# Shaping a nanobody against a Bacteroidales nucleotidyltransferase domain

The target is a nucleotidyltransferase domain-containing protein from Bacteroidales, and the sequence used here may be just one domain of it.

Target sequence: MKYGLSDIELNKLREFYARYEDIEEVILYGSRAKGNHKPFSDVDISLVGANLTRSRLNQIAFAIDDLLLPYQFDLSIFHKLTNMELVDHIRRVGISIFCKDCSQPPA

The binder is a nanobody (VHH), starting from this sequence: QWQLVESGGGLVQAGGSLRLSCTASGFGKRILFMGWYRQTAGNEREWVAFIIGGDNINYADSVKGRFTISRDNAKNTVYLQMNSLKPEDTAVYYCAAFVLRPFRQSWGQGTPVTVSS

Computed backbone of the complex, before any changes:
Amino acid sequence: MKYGLSDIELNKLREFYARYEDIEEVILYGSRAKGNHKPFSDVDISLVGANLTRSRLNQIAFAIDDLLLPYQFDLSIFHKLTNMELVDHIRRVGISIFCKDCSQPPA
Amino acid sequence: QWQLVESGGGLVQAGGSLRLSCTASGFGKRILFMGWYRQTAGNEREWVAFIIGGDNINYADSVKGRFTISRDNAKNTVYLQMNSLKPEDTAVYYCAAFVLRPFRQSWGQGTPVTVSS
């Protein structure tokens, strides 16, 4: 179990991300990345991909709900973020949890 | 070997201008995010200006309208044009880069800027 997620849940999510050619990398942040989450904490993730759009993000958000996992997911497109406090938080604590074409395995 | 090399710091009178540059080498096309932090003695580094992806530019409130960040993609270089400098802008300025595959961060060595009144 990592980040308060079971190995089964983590594998489900990795298989989910892999379906989307435009997701290049997924960055976990927030309390689960810091290790101080509560049982009901959101899963805060930022998606990396040059071709990701707002419309695609909405499709991914609906599709991730269909996995019927017991968590709320907070999704964003990293290069479209405008809140610099959030970007700085992701810099400080962000963990790569999926990487499509990585020279090193994600965390 | 990944490297970030800053230049352009120095001593300048209040109201003056400086242009900082930061050249990234060894990263290939994996740079997600480049920008500038600054640090004064006894304080944590604070963000100043960033380019995220290709065109998402952001500034700290304290420098808006005075500082301009830009990028030369051919040279993998970001610039910080600092105008109307104030003594409060005195700090060590650090270049930062965040890279893909996997996501991680890299820092330059810092370039000191002193603004005298």

Residues are numbered sequentially along each chain, not by an antibody scheme. All structures and binding changes here are computed predictions, with nothing measured in the lab.

The site spans helices and strands. The target's helices present hydrophobic Phe78, Met84, Val87 and Ile90 alongside charged Asp88 and Arg91, and they meet the nanobody's framework and its binding loops, CDR1, CDR2 and CDR3. The target's strands contribute Glu24, Glu25, Ile27, Val48 and Cys99, which face CDR3.

Each variant is built on the running best, initially the starting design, and compared with it.

## 1. p.Phe98Glu

The CDR3 substitution p.Phe98Glu ranks worse, and the starting design stays. Binder Phe98 lies against target Arg91, where an aromatic ring can suit both the aliphatic stem and the charged tip. Glutamate might seem a natural partner for arginine, but it cannot be placed with confidence, so its contacts are unknown. Losing the ring's hydrophobic surface is one possible cost.

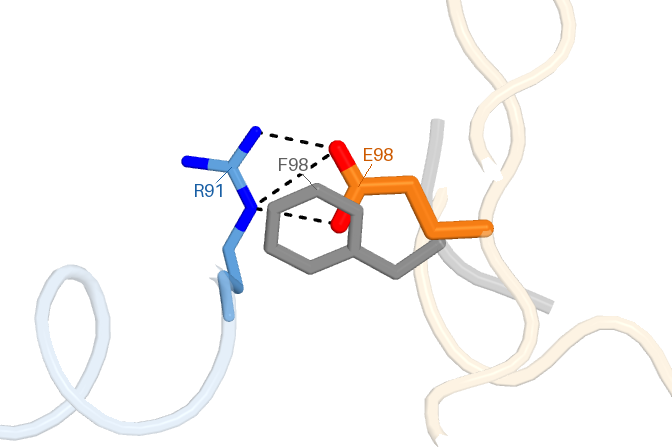
The p.Phe98Glu site, with the old side chain in gray, the new one in orange and target Arg91 in blue. The close-ups each come from a single predicted structure, whose polar contacts are dashed; the description keeps to bonds found in a majority of the models.

## 2. p.Pro102Trp

With p.Pro102Trp in CDR3, the ranking is essentially unchanged, and proline stays. Binder Pro102 touches target Cys102. Tryptophan spreads further, over target Ser96, Phe98, Cys99 and Gln104 to Pro106. It also makes a backbone hydrogen bond to target Glu25 and bonds to the backbone of target Gln104.

Meanwhile, binder Arg101 loses its salt bridge to target Glu24 and its contact with target Cys99. These losses may offset the added surface.

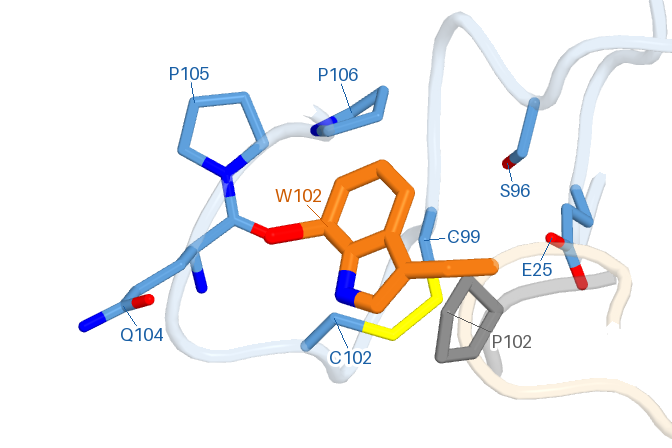
The p.Pro102Trp site with target Glu25, Ser96, Cys99, Cys102 and Gln104 to Pro106.

## 3. p.Lys29Asp, p.Asn58Gln, p.Arg101Lys and p.Pro102Gly

Together, p.Lys29Asp, p.Asn58Gln, p.Arg101Lys and p.Pro102Gly give a predicted gain, and all enter the running best. Position 29 in CDR1 has no stable target contact before or after. In CDR2, the longer Gln58 keeps the contact with target Met84 and also reaches target Thr82.

In CDR3, Lys101 gives up the salt bridge to target Glu24 but retains the backbone hydrogen bond to target Glu25 and the packing against target Cys99 and Cys102. Binder Gly102 trades contact with target Cys102 for a backbone bond to Glu25, while binder Phe103 loses its own bond to that glutamate and meets target Arg91. The loop appears to resettle, but no single substitution can take the credit.

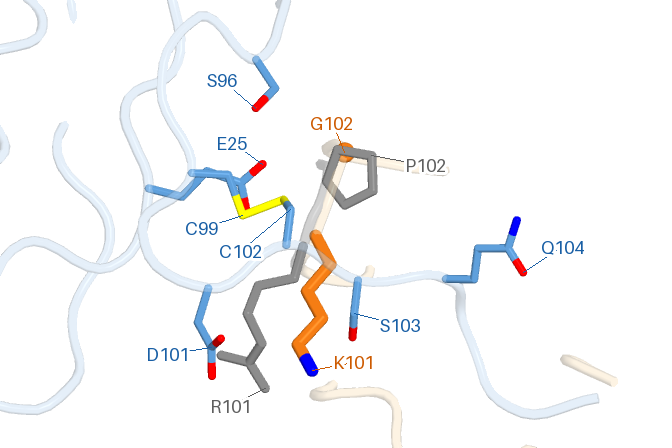
The p.Arg101Lys and p.Pro102Gly sites with target Glu25, Ser96, Cys99 and Asp101 to Gln104.

## 4. p.Gly102Ala

The calculation disfavors p.Gly102Ala, so glycine remains. Its backbone hydrogen bond to target Glu25 disappears with alanine, which finds no lasting contact. Binder Leu100 now touches that glutamate, but binder Phe103 leaves target Ile90 and Arg91, and binder Gln105 loses its bond to the arginine's backbone. Such wide effects from a methyl group suggest that CDR3 relies on glycine's backbone freedom here.

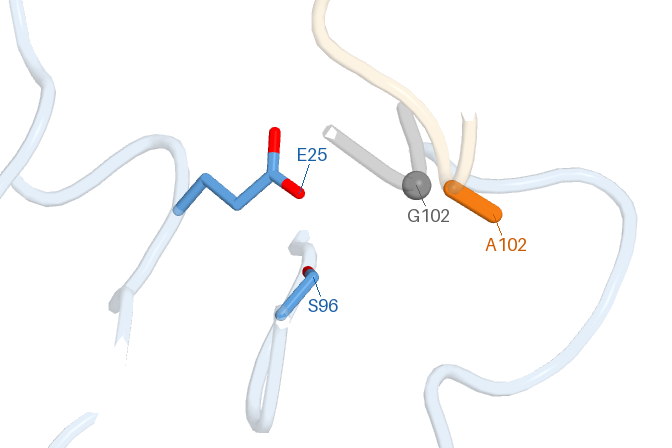
The p.Gly102Ala site beside target Glu25 and Ser96.

## 5. p.Leu100Ala

Trimming a CDR3 side chain with p.Leu100Ala ranks better and is carried forward. Leucine rests against target Val48, whereas alanine only grazes target Glu25. Nearby, binder Phe103 gains contact with target Phe78. The smaller residue may let the loop sit more comfortably, which would make leucine's direct contact worth giving up.

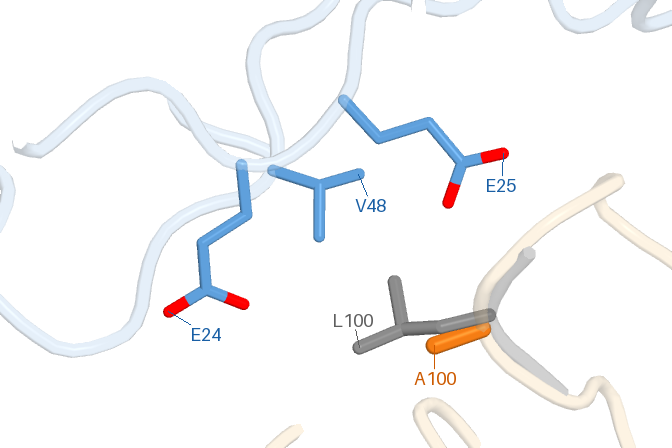
The p.Leu100Ala site with target Glu24, Glu25 and Val48.

## 6. p.Ile52Leu

In CDR2, p.Ile52Leu is about neutral in the calculation and is not kept. Isoleucine contacts target Phe78, His79 and Val87, and leucine holds on to all but Phe78. Either hydrophobic isomer seems adequate for this helical patch.

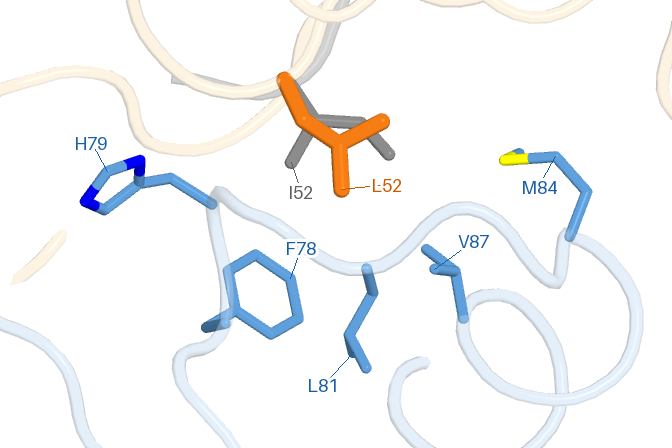
The p.Ile52Leu site among target Phe78, His79, Leu81, Met84 and Val87.

## 7. p.Phe103Leu

A large predicted gain follows p.Phe103Leu in CDR3, making this variant the running best. Phenylalanine contacts target Ile27, Phe78, Ile90, Arg91 and Gly94. Leucine keeps target Ile27 and Gly94, leaves the helical residues and adds the target's strand residues Ile95 and Ser96.

Other rings take up the helical surface: binder Phe98 gains target Phe78 and Ile90, and binder Phe33 gains target Arg91. Binder Lys101 loses contact with target Asp101. A plausible reading is that leucine fits the strands better while leaving room for its aromatic neighbors.

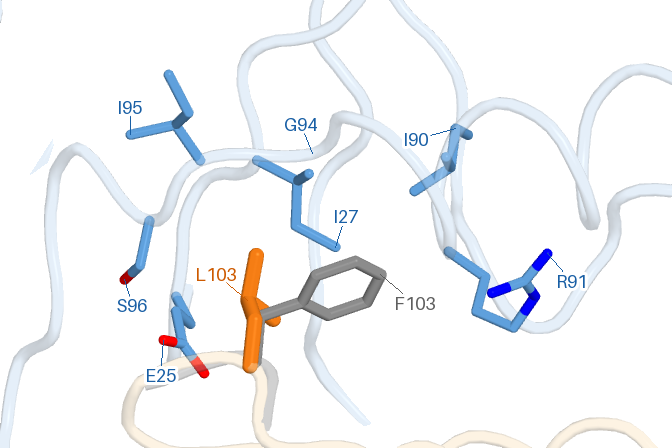
The p.Phe103Leu site with target Ile27, Ile90, Arg91 and Gly94 to Ser96.

## 8. p.Gln105Trp

The variant carrying p.Gln105Trp in CDR3 ranks far worse and is dropped. Glutamine hydrogen-bonds to the backbone and side chain of target Arg91, while tryptophan merely leans on it. Binder Phe33 also loses that arginine, and binder Ile52 loses target Phe78 and Val87. The indole lacks glutamine's hydrogen-bond-accepting oxygen, and its bulk probably disturbs the surrounding packing.

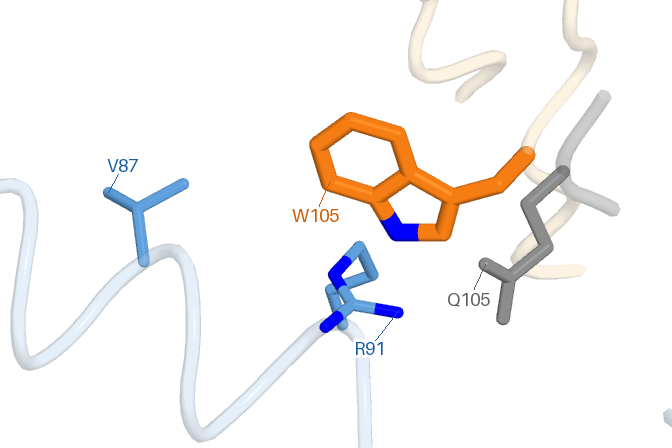
The p.Gln105Trp site beside target Val87 and Arg91.

## 9. p.Phe98Leu

Neither a clear gain nor a clear loss is predicted for p.Phe98Leu, so phenylalanine stays. The ring contacts target Phe78, Ile90 and Arg91, whereas leucine only brushes Phe78. Binder Lys101 gains a hydrogen bond to the backbone of target Asp101, which may compensate. In this background, an aromatic ring at binder position 98 appears dispensable.

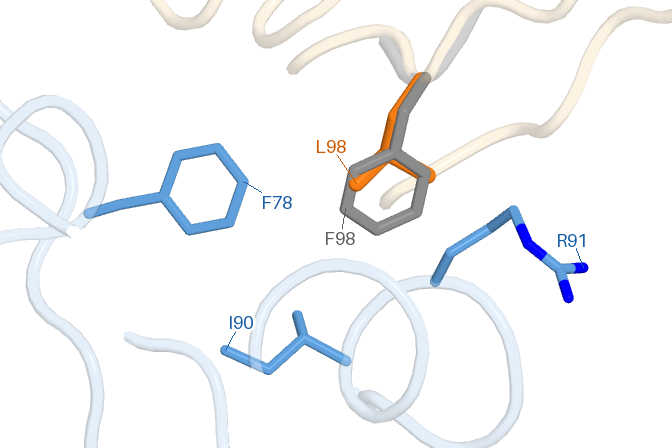
The p.Phe98Leu site with target Phe78, Ile90 and Arg91.

## 10. p.Gln58Asn, p.Phe98Leu, p.Lys101Pro and p.Arg104Glu

Combining p.Gln58Asn, p.Phe98Leu, p.Lys101Pro and p.Arg104Glu produces a large predicted loss, and none is kept. Binder Asn58 retains target Met84 but no longer reaches Thr82. Binder Leu98 makes only glancing contact with target Phe78 and Arg91, and binder Phe33 loses target Phe78. Binder position 104 reverses its charge without a persistent target contact in either form.

Binder Pro101 still touches target Cys99 and Cys102 but lacks the backbone hydrogen bond to target Glu25. Proline restricts the backbone and has no amide hydrogen, which makes it a reasonable suspect, especially as p.Phe98Leu alone is neutral. This variant cannot isolate the cause, however.

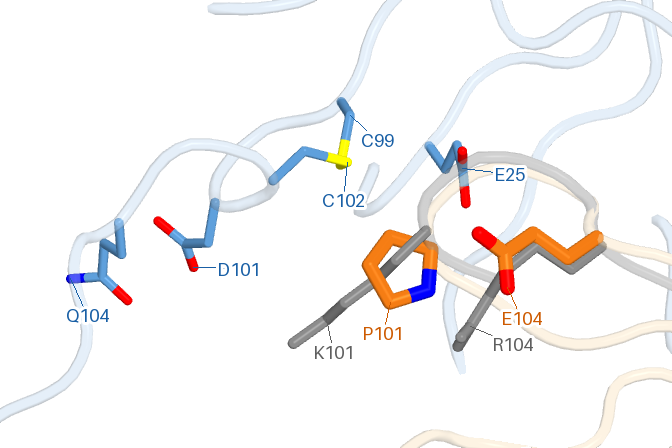
The p.Lys101Pro and p.Arg104Glu sites with target Glu25, Cys99, Asp101, Cys102 and Gln104.

## 11. p.Phe50Tyr

Adding a hydroxyl in CDR2 through p.Phe50Tyr is disfavored by the calculation, and the running best stands. Phenylalanine sits against target Met84 and Val87. Tyrosine keeps the valine and hydrogen-bonds to target Asp88, but loses the methionine. The new bond may not repay the lost hydrophobic packing and the cost of stripping water from polar groups.

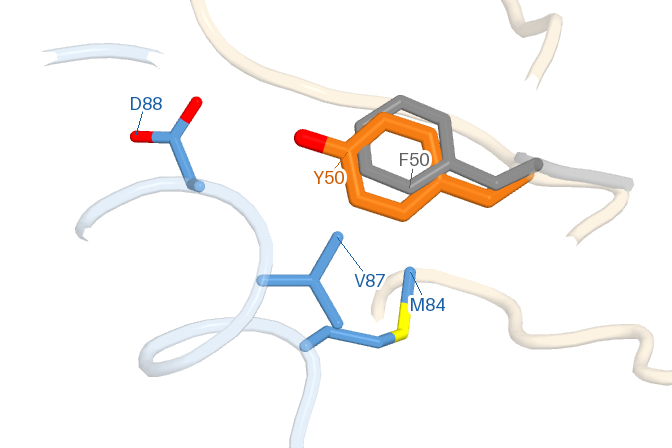
The p.Phe50Tyr site with target Met84, Val87 and Asp88.

## 12. p.Gln105Glu

The calculation favors p.Gln105Glu, which joins the running best. Glutamine's hydrogen bonding to target Arg91 gives way to a salt bridge. Elsewhere, binder Trp47 gains contact with target Glu85, while packing is lost between binder Tyr37 and target Arg91 and between binder Ile52 and target Val87.

Glutamate keeps nearly the shape of glutamine and adds a complementary charge. That probably explains why it suits a position where bulky tryptophan fares poorly.

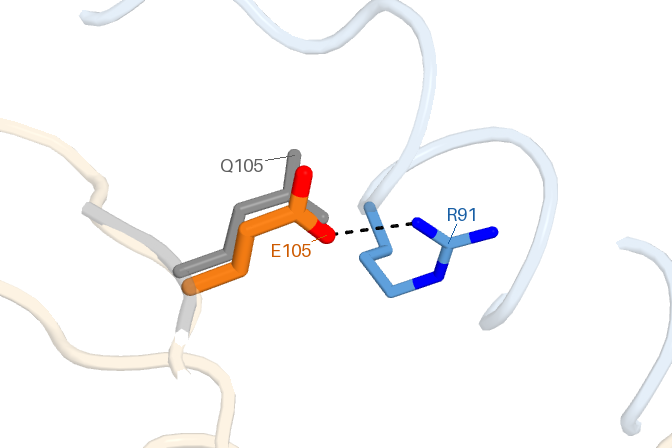
The p.Gln105Glu site beside target Arg91.

## 13. p.Phe98Ile

With p.Phe98Ile, the design ranks far worse, so phenylalanine is retained. Isoleucine keeps contact with target Arg91 but not Ile90. Binder Leu103 loses target Ser96 and binder Trp47 loses target Glu85, although binder Tyr37, Ile52 and Lys101 regain target Arg91, Val87 and Asp101, respectively.

Contacts alone do not explain the size of the drop, since leucine sheds packing here without penalty. Isoleucine's branch next to the backbone may distort the base of CDR3, though the two isomers are tested in different backgrounds.

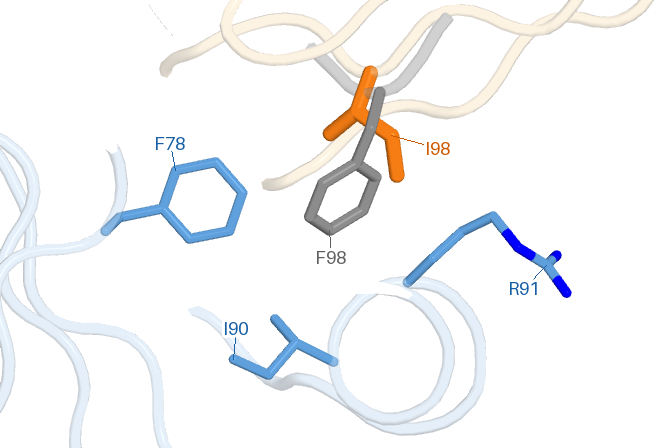
The p.Phe98Ile site with target Phe78, Ile90 and Arg91.

## 14. p.Ala100Ser

The ranking holds about level with p.Ala100Ser, and alanine stays. Alanine skims target Glu25, and serine makes similarly faint contact with target Glu25 and Val48. Given that leucine ranks below alanine, small size seems to matter more than polarity at this CDR3 position.

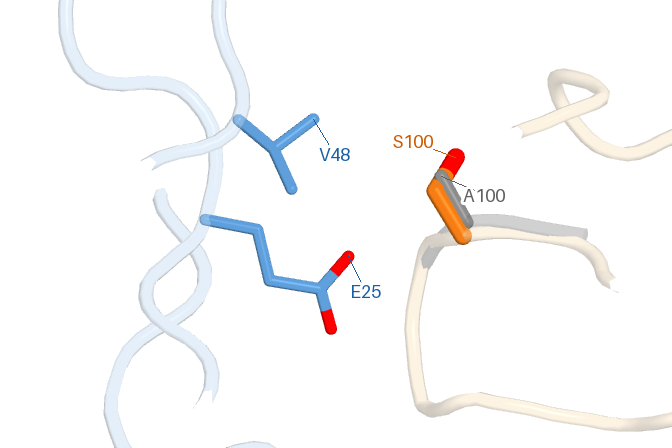
The p.Ala100Ser site near target Glu25 and Val48.

## 15. p.Asn56Thr

In CDR2, p.Asn56Thr brings a large predicted loss and is discarded. Asparagine hydrogen-bonds to the backbone of target His79 and Leu81, whereas threonine hardly reaches those residues or target Thr82. Binder Ile52 also loses target His79, and binder Trp47 loses target Glu85 and Asp88. Threonine is polar too, but it probably lacks the reach and geometry with which the amide anchors this loop.

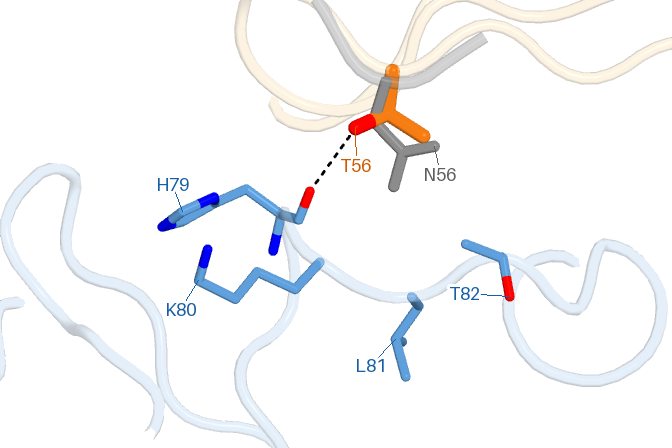
The p.Asn56Thr site with target His79, Lys80, Leu81 and Thr82.

## 16. p.Lys101Val

The CDR3 substitution p.Lys101Val is strongly disfavored by the calculation, leaving lysine in place. Valine preserves the backbone hydrogen bond to target Glu25 and the contact with target Cys102, but loses target Cys99. Further off, binder Trp47 loses target Glu85 and Asp88, and binder Phe50 loses target Val87. The backbone bond alone seems insufficient, and a long, flexible side chain may lie along this surface in a way that short, branched valine cannot.

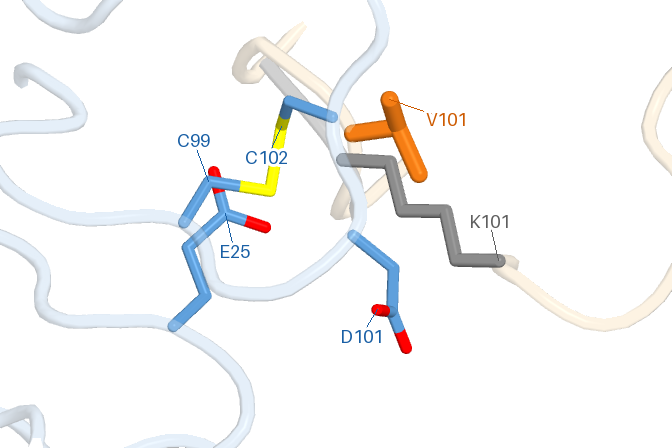
The p.Lys101Val site with target Glu25, Cys99, Asp101 and Cys102.

## 17. p.Gly102Asn

A predicted loss accompanies p.Gly102Asn, so glycine is kept. Asparagine maintains the backbone hydrogen bond to target Glu25 and adds contact with target Cys102. Binder Tyr37 regains packing against target Arg91, binder Trp47 swaps packing for a hydrogen bond at target Glu85, and binder Phe50 loses target Val87. These mixed changes offer no clear explanation, although the result, like that for alanine, fits a loop shape that prefers glycine.

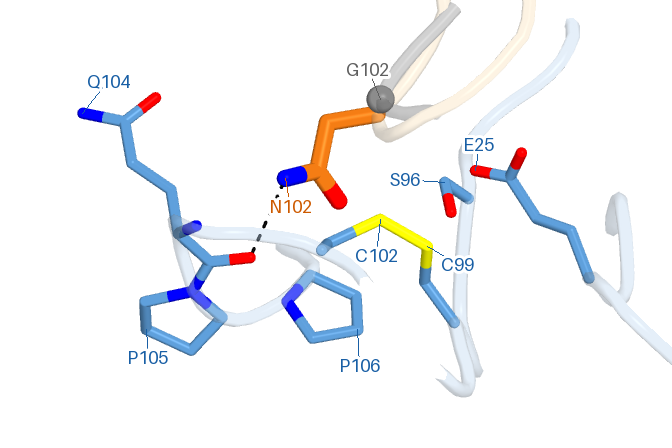
The p.Gly102Asn site with target Glu25, Ser96, Cys99, Cys102 and Gln104 to Pro106.

## The final design

The overall best is variant 12, which ranks far better than the start and has a confidently predicted interface. It carries p.Lys29Asp, p.Asn58Gln, p.Leu100Ala, p.Arg101Lys, p.Pro102Gly, p.Phe103Leu and p.Gln105Glu.

Final sequence: QWQLVESGGGLVQAGGSLRLSCTASGFGDRILFMGWYRQTAGNEREWVAFIIGGDNIQYADSVKGRFTISRDNAKNTVYLQMNSLKPEDTAVYYCAAFVAKGLRESWGQGTPVTVSS

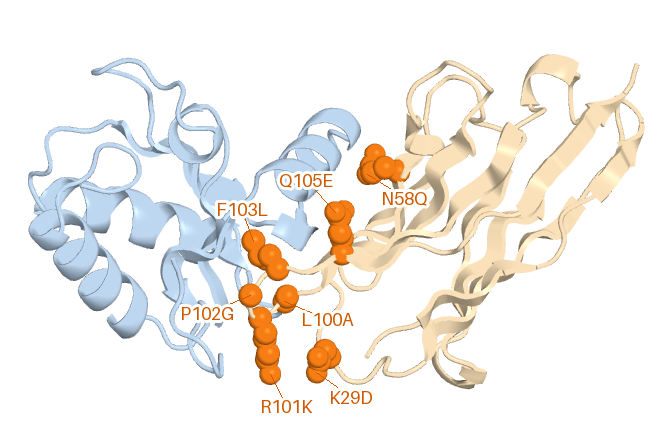
The whole final complex, with the target in pale blue, the binder in pale orange and the side chains that differ from the start as orange spheres.

## What this target wants from a binder

Along the target's strands, the predictions favor a CDR3 with little bulk: small alanine or serine at 100, a long side chain such as lysine at 101, glycine at 102 and leucine at 103. This arrangement makes backbone hydrogen bonds to target Glu25 and sets the leucine against target Ile27 and Gly94 to Ser96.

Around target Arg91, they favor glutamate at binder position 105 and phenylalanine at 98, with leucine tolerated there when tested alone. Binder Phe33, Tyr37 and Trp107 also meet this arginine in the model, but no variant tests them. On the rest of the helical surface, the favored design uses the amide of binder Asn56 to hold the target backbone, binder Phe50 to cover target Met84 and Val87, and isoleucine or leucine at binder position 52.

In the binder, the predictions argue against glutamate or isoleucine at 98, leucine at 100, valine at 101, alanine or asparagine at 102, phenylalanine at 103, tryptophan at 105, tyrosine at 50 and threonine at 56. Proline at 101 is suspect, though never tested alone. Overall, they favor side chains whose size, shape and charge suit the local surface, and added contacts alone do not guarantee a predicted gain.